# Mutating a minibinder against a Flavobacterium rhodanese-like protein

The target was a rhodanese-like domain-containing protein from Flavobacterium.

Target sequence: MKSLARTFSAFLLVAIFSCNAQTATNIKVIDPVSFKKEITATPKAQILDVRTAEEFTVEHLQNAENVNWYSPDFSINTAKYDKSKPVFLYCRSGKRSHLAAEKLVELGFTTIFEMEGGIINWTAKGLSKPDEKKL

Starting binder: SLEKEIEEEFKKISKLIGKIDELFDERSSKELEKRFNELVLERQKLYHEYRIAKKEGDKKELKRIFEELKKIYEQLLEIKKEIEKLIQ

Here is the predicted structure of the unmutated complex.
């Protein structure tokens, strides 16, 4: 009885420590070309546009969903996404998406890609041309 | 009702946040952006607390949340005025 209880305690401590070590460094800020490449390489990629609905309606990345960072219920609106899978965040210039990324890490998301310079940079690199399959 | 007033205050704040965000496209400072972002995060926290207080029928907590939202609205108005001065 006593030796079995000590063994269980040791295993629990190791598991907790291992889980905590993974969350510290999982935000990656990458350029738009790399961002597109990573999305293409990710089946059913979780792509979040954290801009306002008004901004999203004008133009947004293919297959992106709008999860407005300025919404009071931002954290609740992210609950449907899989925390163990990559999330791809972008905003207009990168400022909002970085704040959103920090919040997502706090919420337990383990792999987050941010697009450096946001949709402004994406557009400047010519990546806003319609996808032939969608448009 | 107090819940109705709180929901209206969240709507007023959402509109004001949107206006301020548009102004940051034209001109901002690091200090104004920091203050703005802190208020956005505080509002998100208050919304989470509101959902709990509403579900529990906690009128004292609802009243506290309403007062905090009014303070956030006033601080956002001040930020908007400061940005507008920088643009002009």
């Amino acid at each position: 009885m006593k030796s079995l209880a000590r063994t269980f305690s040791a295993f629990l401590l190791v598991a907790i420590f291992s889980c905590n070590a993974q969350t510290a460094t999982n935000i990656k800020v990458i350029d738009p070309v790399s961002f597109k490449k990573e999305i293409t390489a990710t089946p059913k990629a979780q792509i979040l546009d954290v801009r306002t609905a008004e901004e999203f309606t004008v133009e947004h990345l293919q297959n992106a969903e709008n999860v407005n960072w300025y919404s009071p219920d931002f954290s609740i609106n992210t609950a449907k996404y899989d925390k163990s899978k990559p999330v791809f965040l972008y905003c207009r210039s990168g400022k909002r998406s970085h704040l959103a990324a920090e919040k997502l890490v706090e919420l337990g998301f383990t792999t987050i890609f941010e697009m450096e310079g946001g949709i402004i940079n994406w557009t400047a690199k010519g990546l806003s041309k319609p996808d032939e399959k969608k448009l | 009702s107090l819940e109705k007033e709180i929901e209206e205050e969240f709507k007023k704040i959402s509109k004001l946040i949107g206006k301020i965000d548009e102004l940051f496209d034209e001109r901002s400072s690091k200090e104004l952006e920091k203050r703005f972002n802190e208020l956005v995060l505080e509002r998100q926290k208050l919304y989470h607390e509101y959902r709990i207080a509403k579900k529990e029928g906690d009128k004292k907590e609802l009243k506290r949340i309403f007062e905090e939202l009014k303070k956030i609205y006033e601080q956002l108005l001040e930020i908007k005025k400061e940005i507008e001065k920088l643009i002009q």

Every structure and binding outcome here was computed, and none was measured.

## Helix 2 along target residues W69 to I76

The binder mutant Q44→E, Y47→N looked like a large step backward in predicted binding. On helix 2, Q44 had hydrogen-bonded to the backbone of target W69 and packed against target W69 and P72, while Y47 had covered target P72, D73 and I76. The mutant could not be placed reliably. Glutamate lacks glutamine's amide donor and asparagine lacks tyrosine's broad ring, so either could have been responsible.

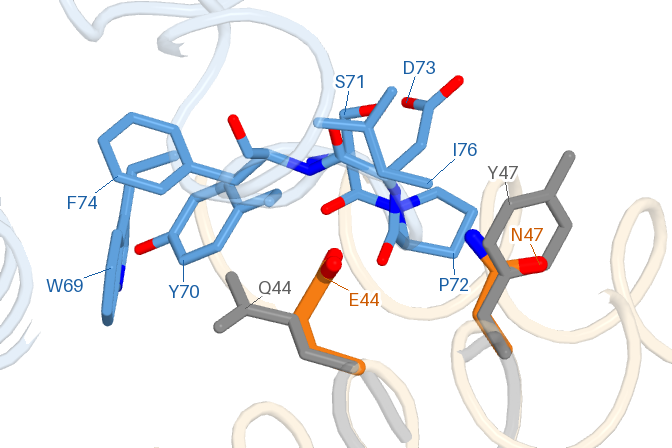
Q44→E and Y47→N laid onto the earlier pose near target W69, P72, D73 and I76, with old side chains gray, new ones orange and target residues blue. Dashes in these pictures mark polar contacts in a single prediction; the discussion ignores those that don't recur across predictions.

When N37→D and H48→I were introduced into helix 2, predicted binding improved. D37 kept the asparagine's contact with target L99 and added a salt bridge to target K95. H48 had made no consistent contact, whereas I48 lay against target I76. Both the charge pair and the nonpolar contact were plausible gains, and the two mutations were carried forward together.

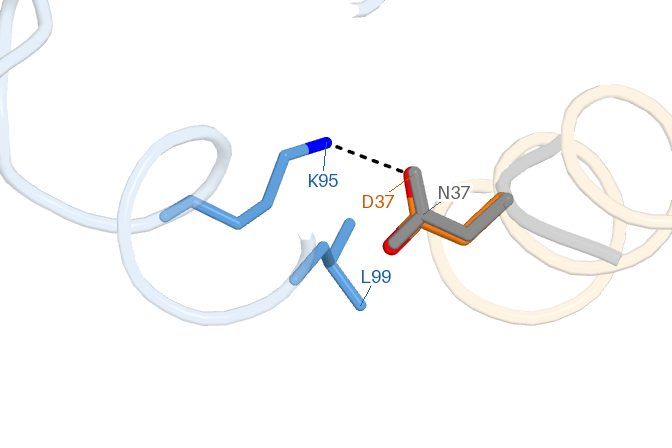
N37→D beside target K95 and L99.

The mutant carrying L41→S and I48→A was classed as strongly affinity-reducing in the predictions. These helix 2 residues had rested on target W69 and I76, respectively, and without them no dependable pose emerged. Shrinking both probably removed too much nonpolar surface, though their shares could not be separated.

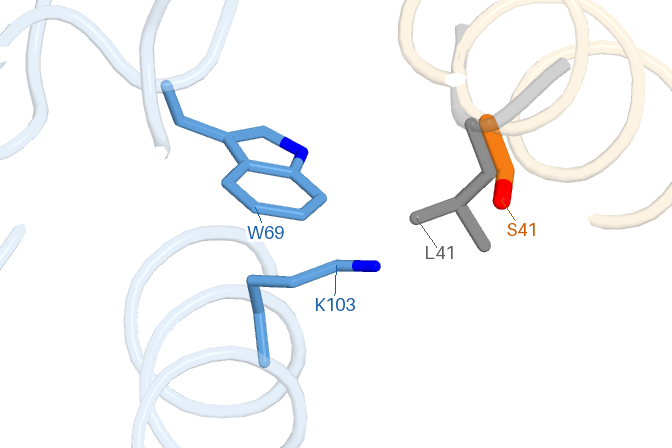
L41→S laid onto the earlier pose, near target W69 and K103.

## Around target Y70 and P72

The bottom line on I17→P was much better predicted binding. This helix 1 position touched target Y70 both before and after. Elsewhere, binder K15 gained a salt bridge to target E54, and binder D21 no longer sat near the like-charged target E55. Proline often bends a helix and may have adjusted the fit, but the local contact did not explain so large a gain. P17 was kept.

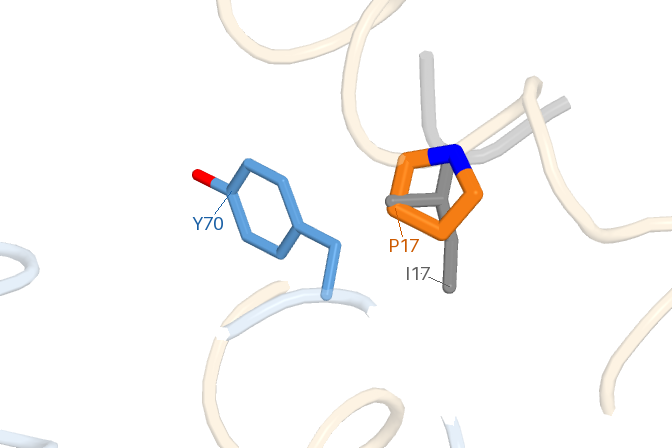
I17→P beside target Y70.

In summary, R43→T was a predicted improvement. On helix 2, arginine had hydrogen-bonded to the backbone of target Y70 and touched target P72. Threonine kept only the P72 contact, and the bridge from binder K15 to target E54 also went, but binder S14 now reached P72. Perhaps the shorter side chain let both helices settle around that proline. T43 joined the running best.

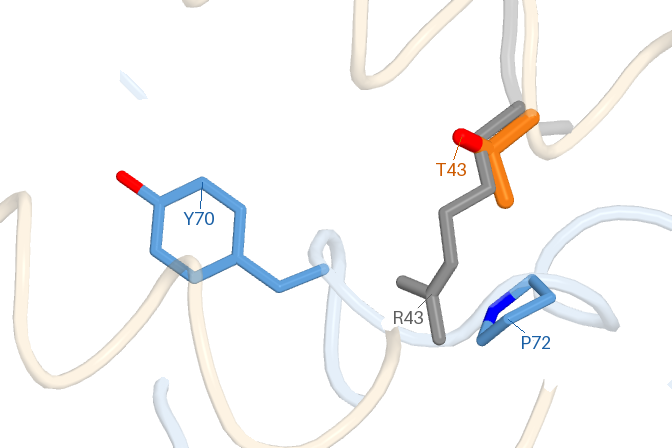
R43→T with target Y70 and P72.

Predicted binding after F10→P was far worse than that of the running best. F10, on helix 1, had lain against target P72, whereas proline met target D73. Binder I13 replaced S14 on P72, and binder R51 paired with D73, but binder Y47 and I48 both lost target I76. Removing the ring, distorting the helix, or both seemed to have unsettled the packing.

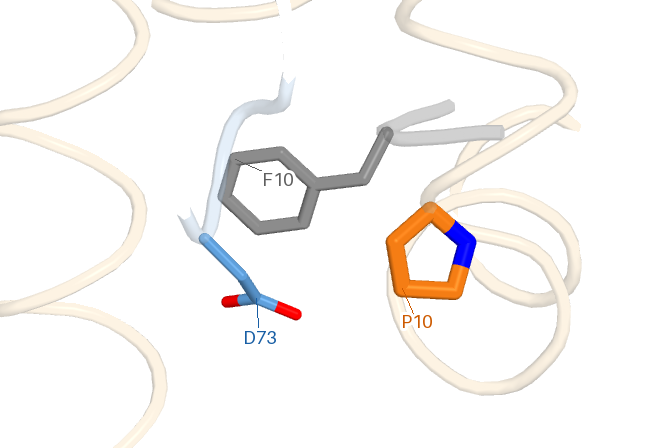
F10→P near target D73, with the old binder laid onto the new pose.

The F36→N, L77→E mutant looked like a major step backward in the predictions. F36, on helix 2, had packed against target Y70, and asparagine lost that contact. Binder D21 also lost its salt bridges to target R92 and R96. Position 77, on helix 3, engaged the target in neither form, but a charge there might have disturbed the binder's own fold, so the blame could not be pinned on F36→N.

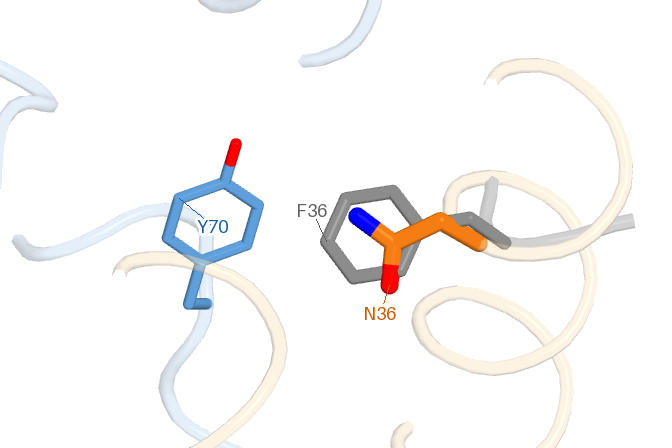
F36→N near target Y70.

## Target K95, R92 and the P72 to I76 patch

When D37→N was introduced into the running best, predicted binding was essentially unchanged. This reversion traded the salt bridge with target K95 for contact with target L99. The bridge therefore seemed dispensable, hinting that H48→I had contributed more to their earlier joint gain, although the binder had since changed. D37 stayed.

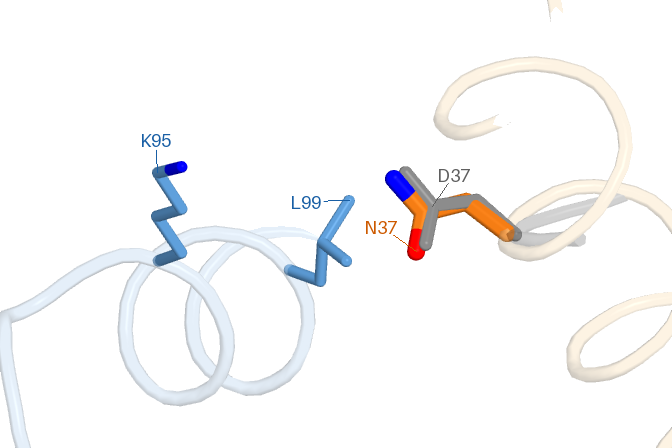
D37→N with target K95 and L99.

The predictions classed E33→A with Y47→G as strongly affinity-reducing. Both sites lay on helix 2. E33 had only grazed target K95, and alanine made no lasting contact. Y47 had spanned target P72, D73 and I76, while glycine merely brushed P72 and I76, and binder I48 lost I76 as well. New contacts from binder Q44 to target F74 and binder R51 to target D73 did not compensate. The missing ring was the likelier cause, though it was not isolated.

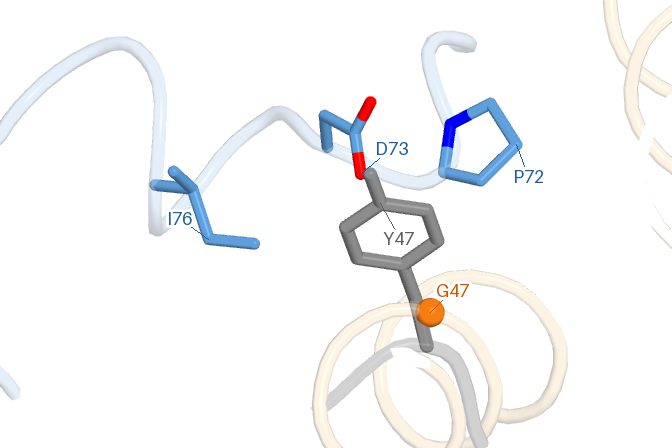
Y47→G with target P72, D73 and I76.

For D25→E, the bottom line was no real change in predicted binding. In the running best, this binder loop residue had no stable contact, and the longer glutamate reached target R92. A touch from a flexible side chain was apparently worth little, and D25 remained.

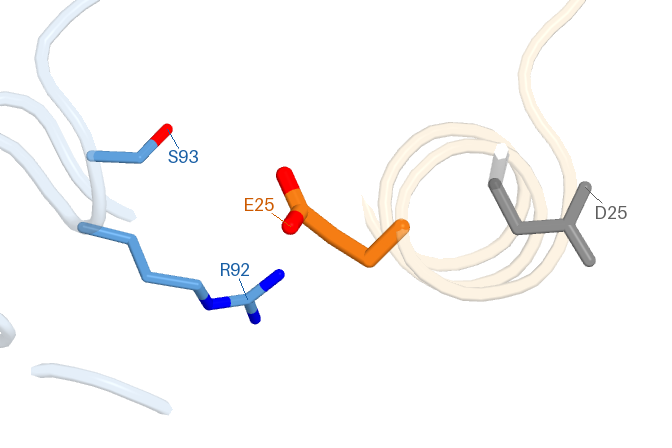
D25→E near target R92 and S93, with the old binder laid onto the new pose.

## The middle of helix 2

Taken together, T43→D and Q44→M were a large predicted setback. Aspartate kept little of threonine's contact with target P72, and binder S14 lost P72 too. Methionine still packed against target W69 and P72 and added target F74, but gave up the hydrogen bond to the W69 backbone. That lost bond and a charge beside the nonpolar proline ring could each have cost something.

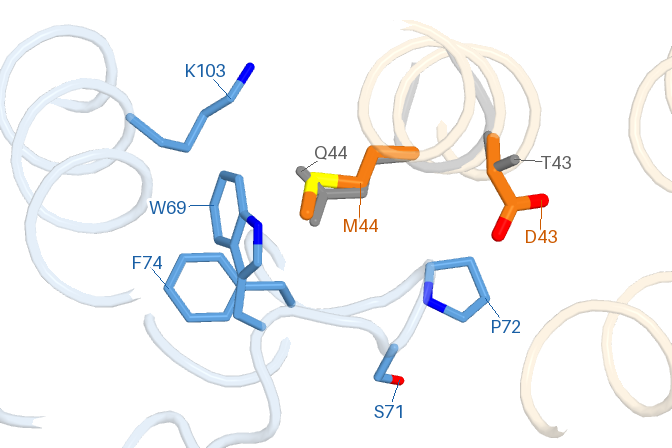
T43→D and Q44→M near target W69, P72 and F74.

With P17→T and Q44→S, the binder was predicted to bind far worse than the running best. P17 had rested on target Y70, and Q44 had held target W69 and P72. The mutant had no trustworthy pose. Serine was probably too short to reproduce glutamine's hydrogen bond, but removing the helpful proline could also have mattered.

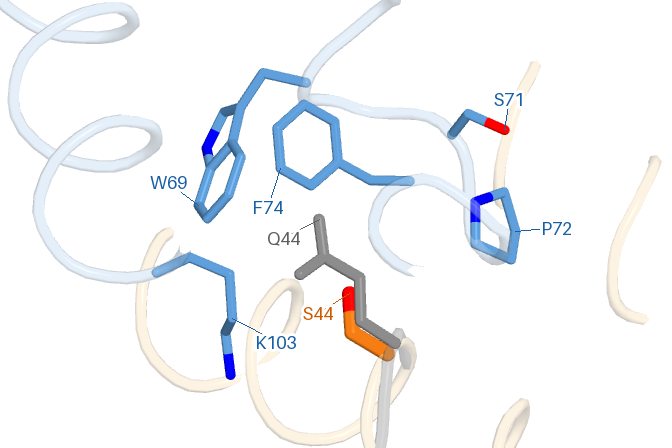
Q44→S laid onto the earlier pose, near target W69, P72 and F74.

The Y47→I mutant looked like a step backward in predicted binding. Isoleucine retained target P72 but lost tyrosine's contacts with target D73 and I76. Because this mutation stood alone, it suggested that being hydrophobic was not enough here, and that the position needed the reach and breadth of the ring.

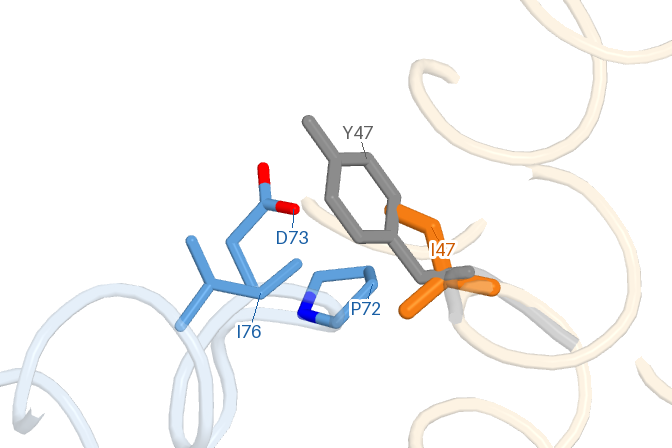
Y47→I with target P72, D73 and I76.

Introducing Q44→M by itself weakened predicted binding. Methionine again packed against target W69, P72 and F74, and binder D25 gained a salt bridge to target R92, yet the hydrogen bond to the W69 backbone was gone. Extra packing apparently could not replace that bond. The loss was milder than when T43→D accompanied it, implying that D43 had carried its own cost.

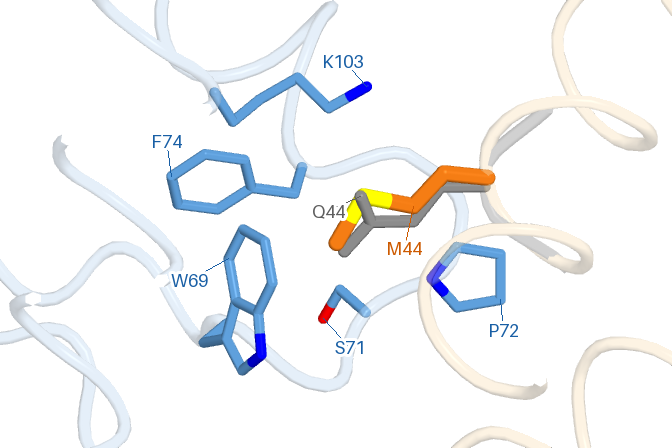
Q44→M with target W69, P72 and F74.

V40→P fell in the strongly affinity-reducing class of predictions. Valine had touched both target W69 and Y70, while proline kept only Y70. The binder shifted on the target, and its D21 lost the hydrogen bond to Y70. Proline lacks a backbone NH, and here it probably distorted the helix bearing much of the interface.

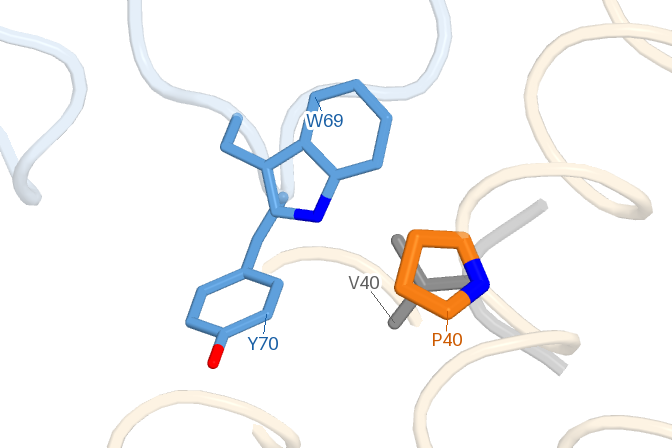
V40→P with target W69 and Y70.

The bottom line on P17→V with Q44→I was much poorer predicted binding. No credible pose remained to compare with P17's contact on target Y70 or Q44's on target W69 and P72. Isoleucine's side chain cannot hydrogen-bond, which fitted the other losses at position 44, but the simultaneous removal of P17 left the cause divided.

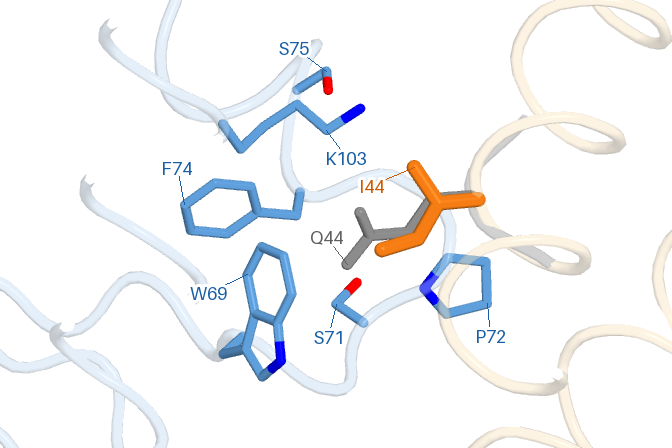
Q44→I laid onto the earlier pose, near target W69, P72 and F74.

## Helix 1 and the contact with target I76

L2→I amounted to a neutral change in the predictions. Neither residue, at the start of helix 1, made a sustained contact with the target, so little effect was to be expected from so conservative a swap. L2 stayed.

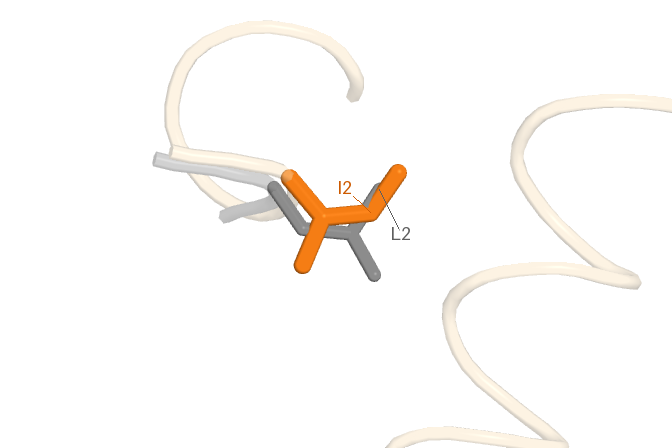
L2→I, with no target residue close enough to be drawn.

Predicted binding after F10→Y and D21→R was worse than that of the running best. Y10 packed against target P72 as phenylalanine had, and R21 still touched and hydrogen-bonded to target Y70. However, aspartate's salt bridges to target R92 and R96 gave way to a positive charge near R96. The charge reversal was the more plausible cause, although neither helix 1 mutation was tested alone.

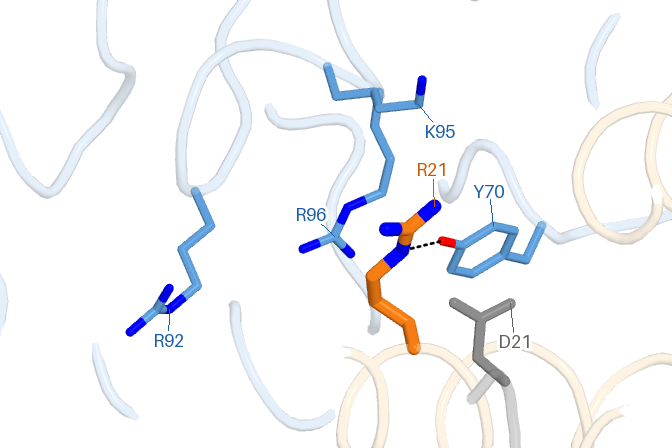
D21→R among target Y70, R92, K95 and R96.

The I48→V mutant looked like a wash in predicted binding. The shorter valine no longer made steady contact with target I76, so that contact seemed unnecessary here, and was an incomplete explanation for the earlier gain from N37→D with H48→I. I48 was retained.

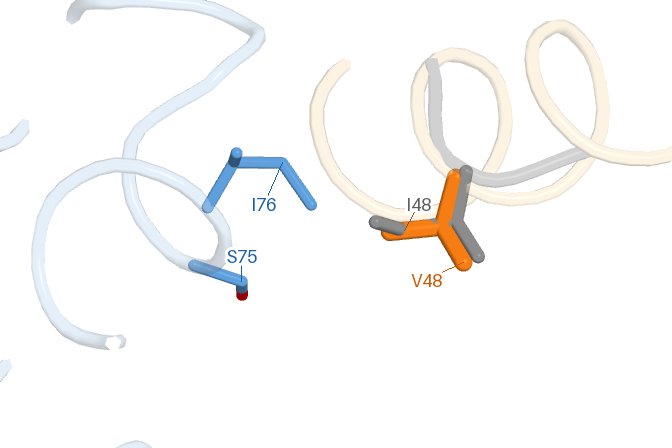
I48→V near target S75 and I76.

## The interface as a whole

The best design overall carried I17→P, N37→D, R43→T and H48→I. It was predicted to bind far better than the starting binder, with a confidently modelled interface.

Final binder: SLEKEIEEEFKKISKLPGKIDELFDERSSKELEKRFDELVLETQKLYIEYRIAKKEGDKKELKRIFEELKKIYEQLLEIKKEIEKLIQ

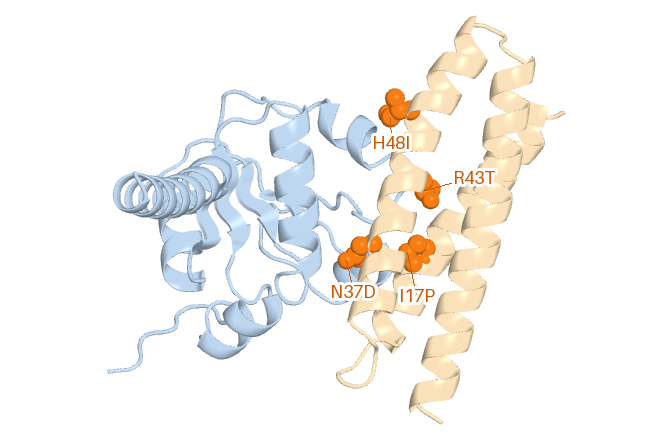
The whole final complex, with the target pale blue, the binder pale orange and the side chains that differ from the start as orange spheres.

The predictions favored a binder that enclosed the target's W69 to P72 loop and extended to its I76. On helix 2, they favored glutamine at 44 to hydrogen-bond to the W69 backbone, a broad tyrosine ring at 47, valine at 40 against W69 and Y70, and a small, uncharged threonine at 43. Nonpolar F36 and L41 also lay on the target's aromatic rings, although each was only changed alongside another residue.

On helix 1, the predictions favored proline at 17 against target Y70, a ring at 10 against target P72, and probably an acid at 21 facing target R92 and R96. Binder positions 2, 25, 37 and 48 tolerated similar side chains.

The changes to avoid, by these predictions, were proline at binder position 10 or 40, trading Q44's hydrogen bond for packing, and shrinking Y47. A negative charge at 43 also seemed costly, as did, less certainly, a positive one at 21.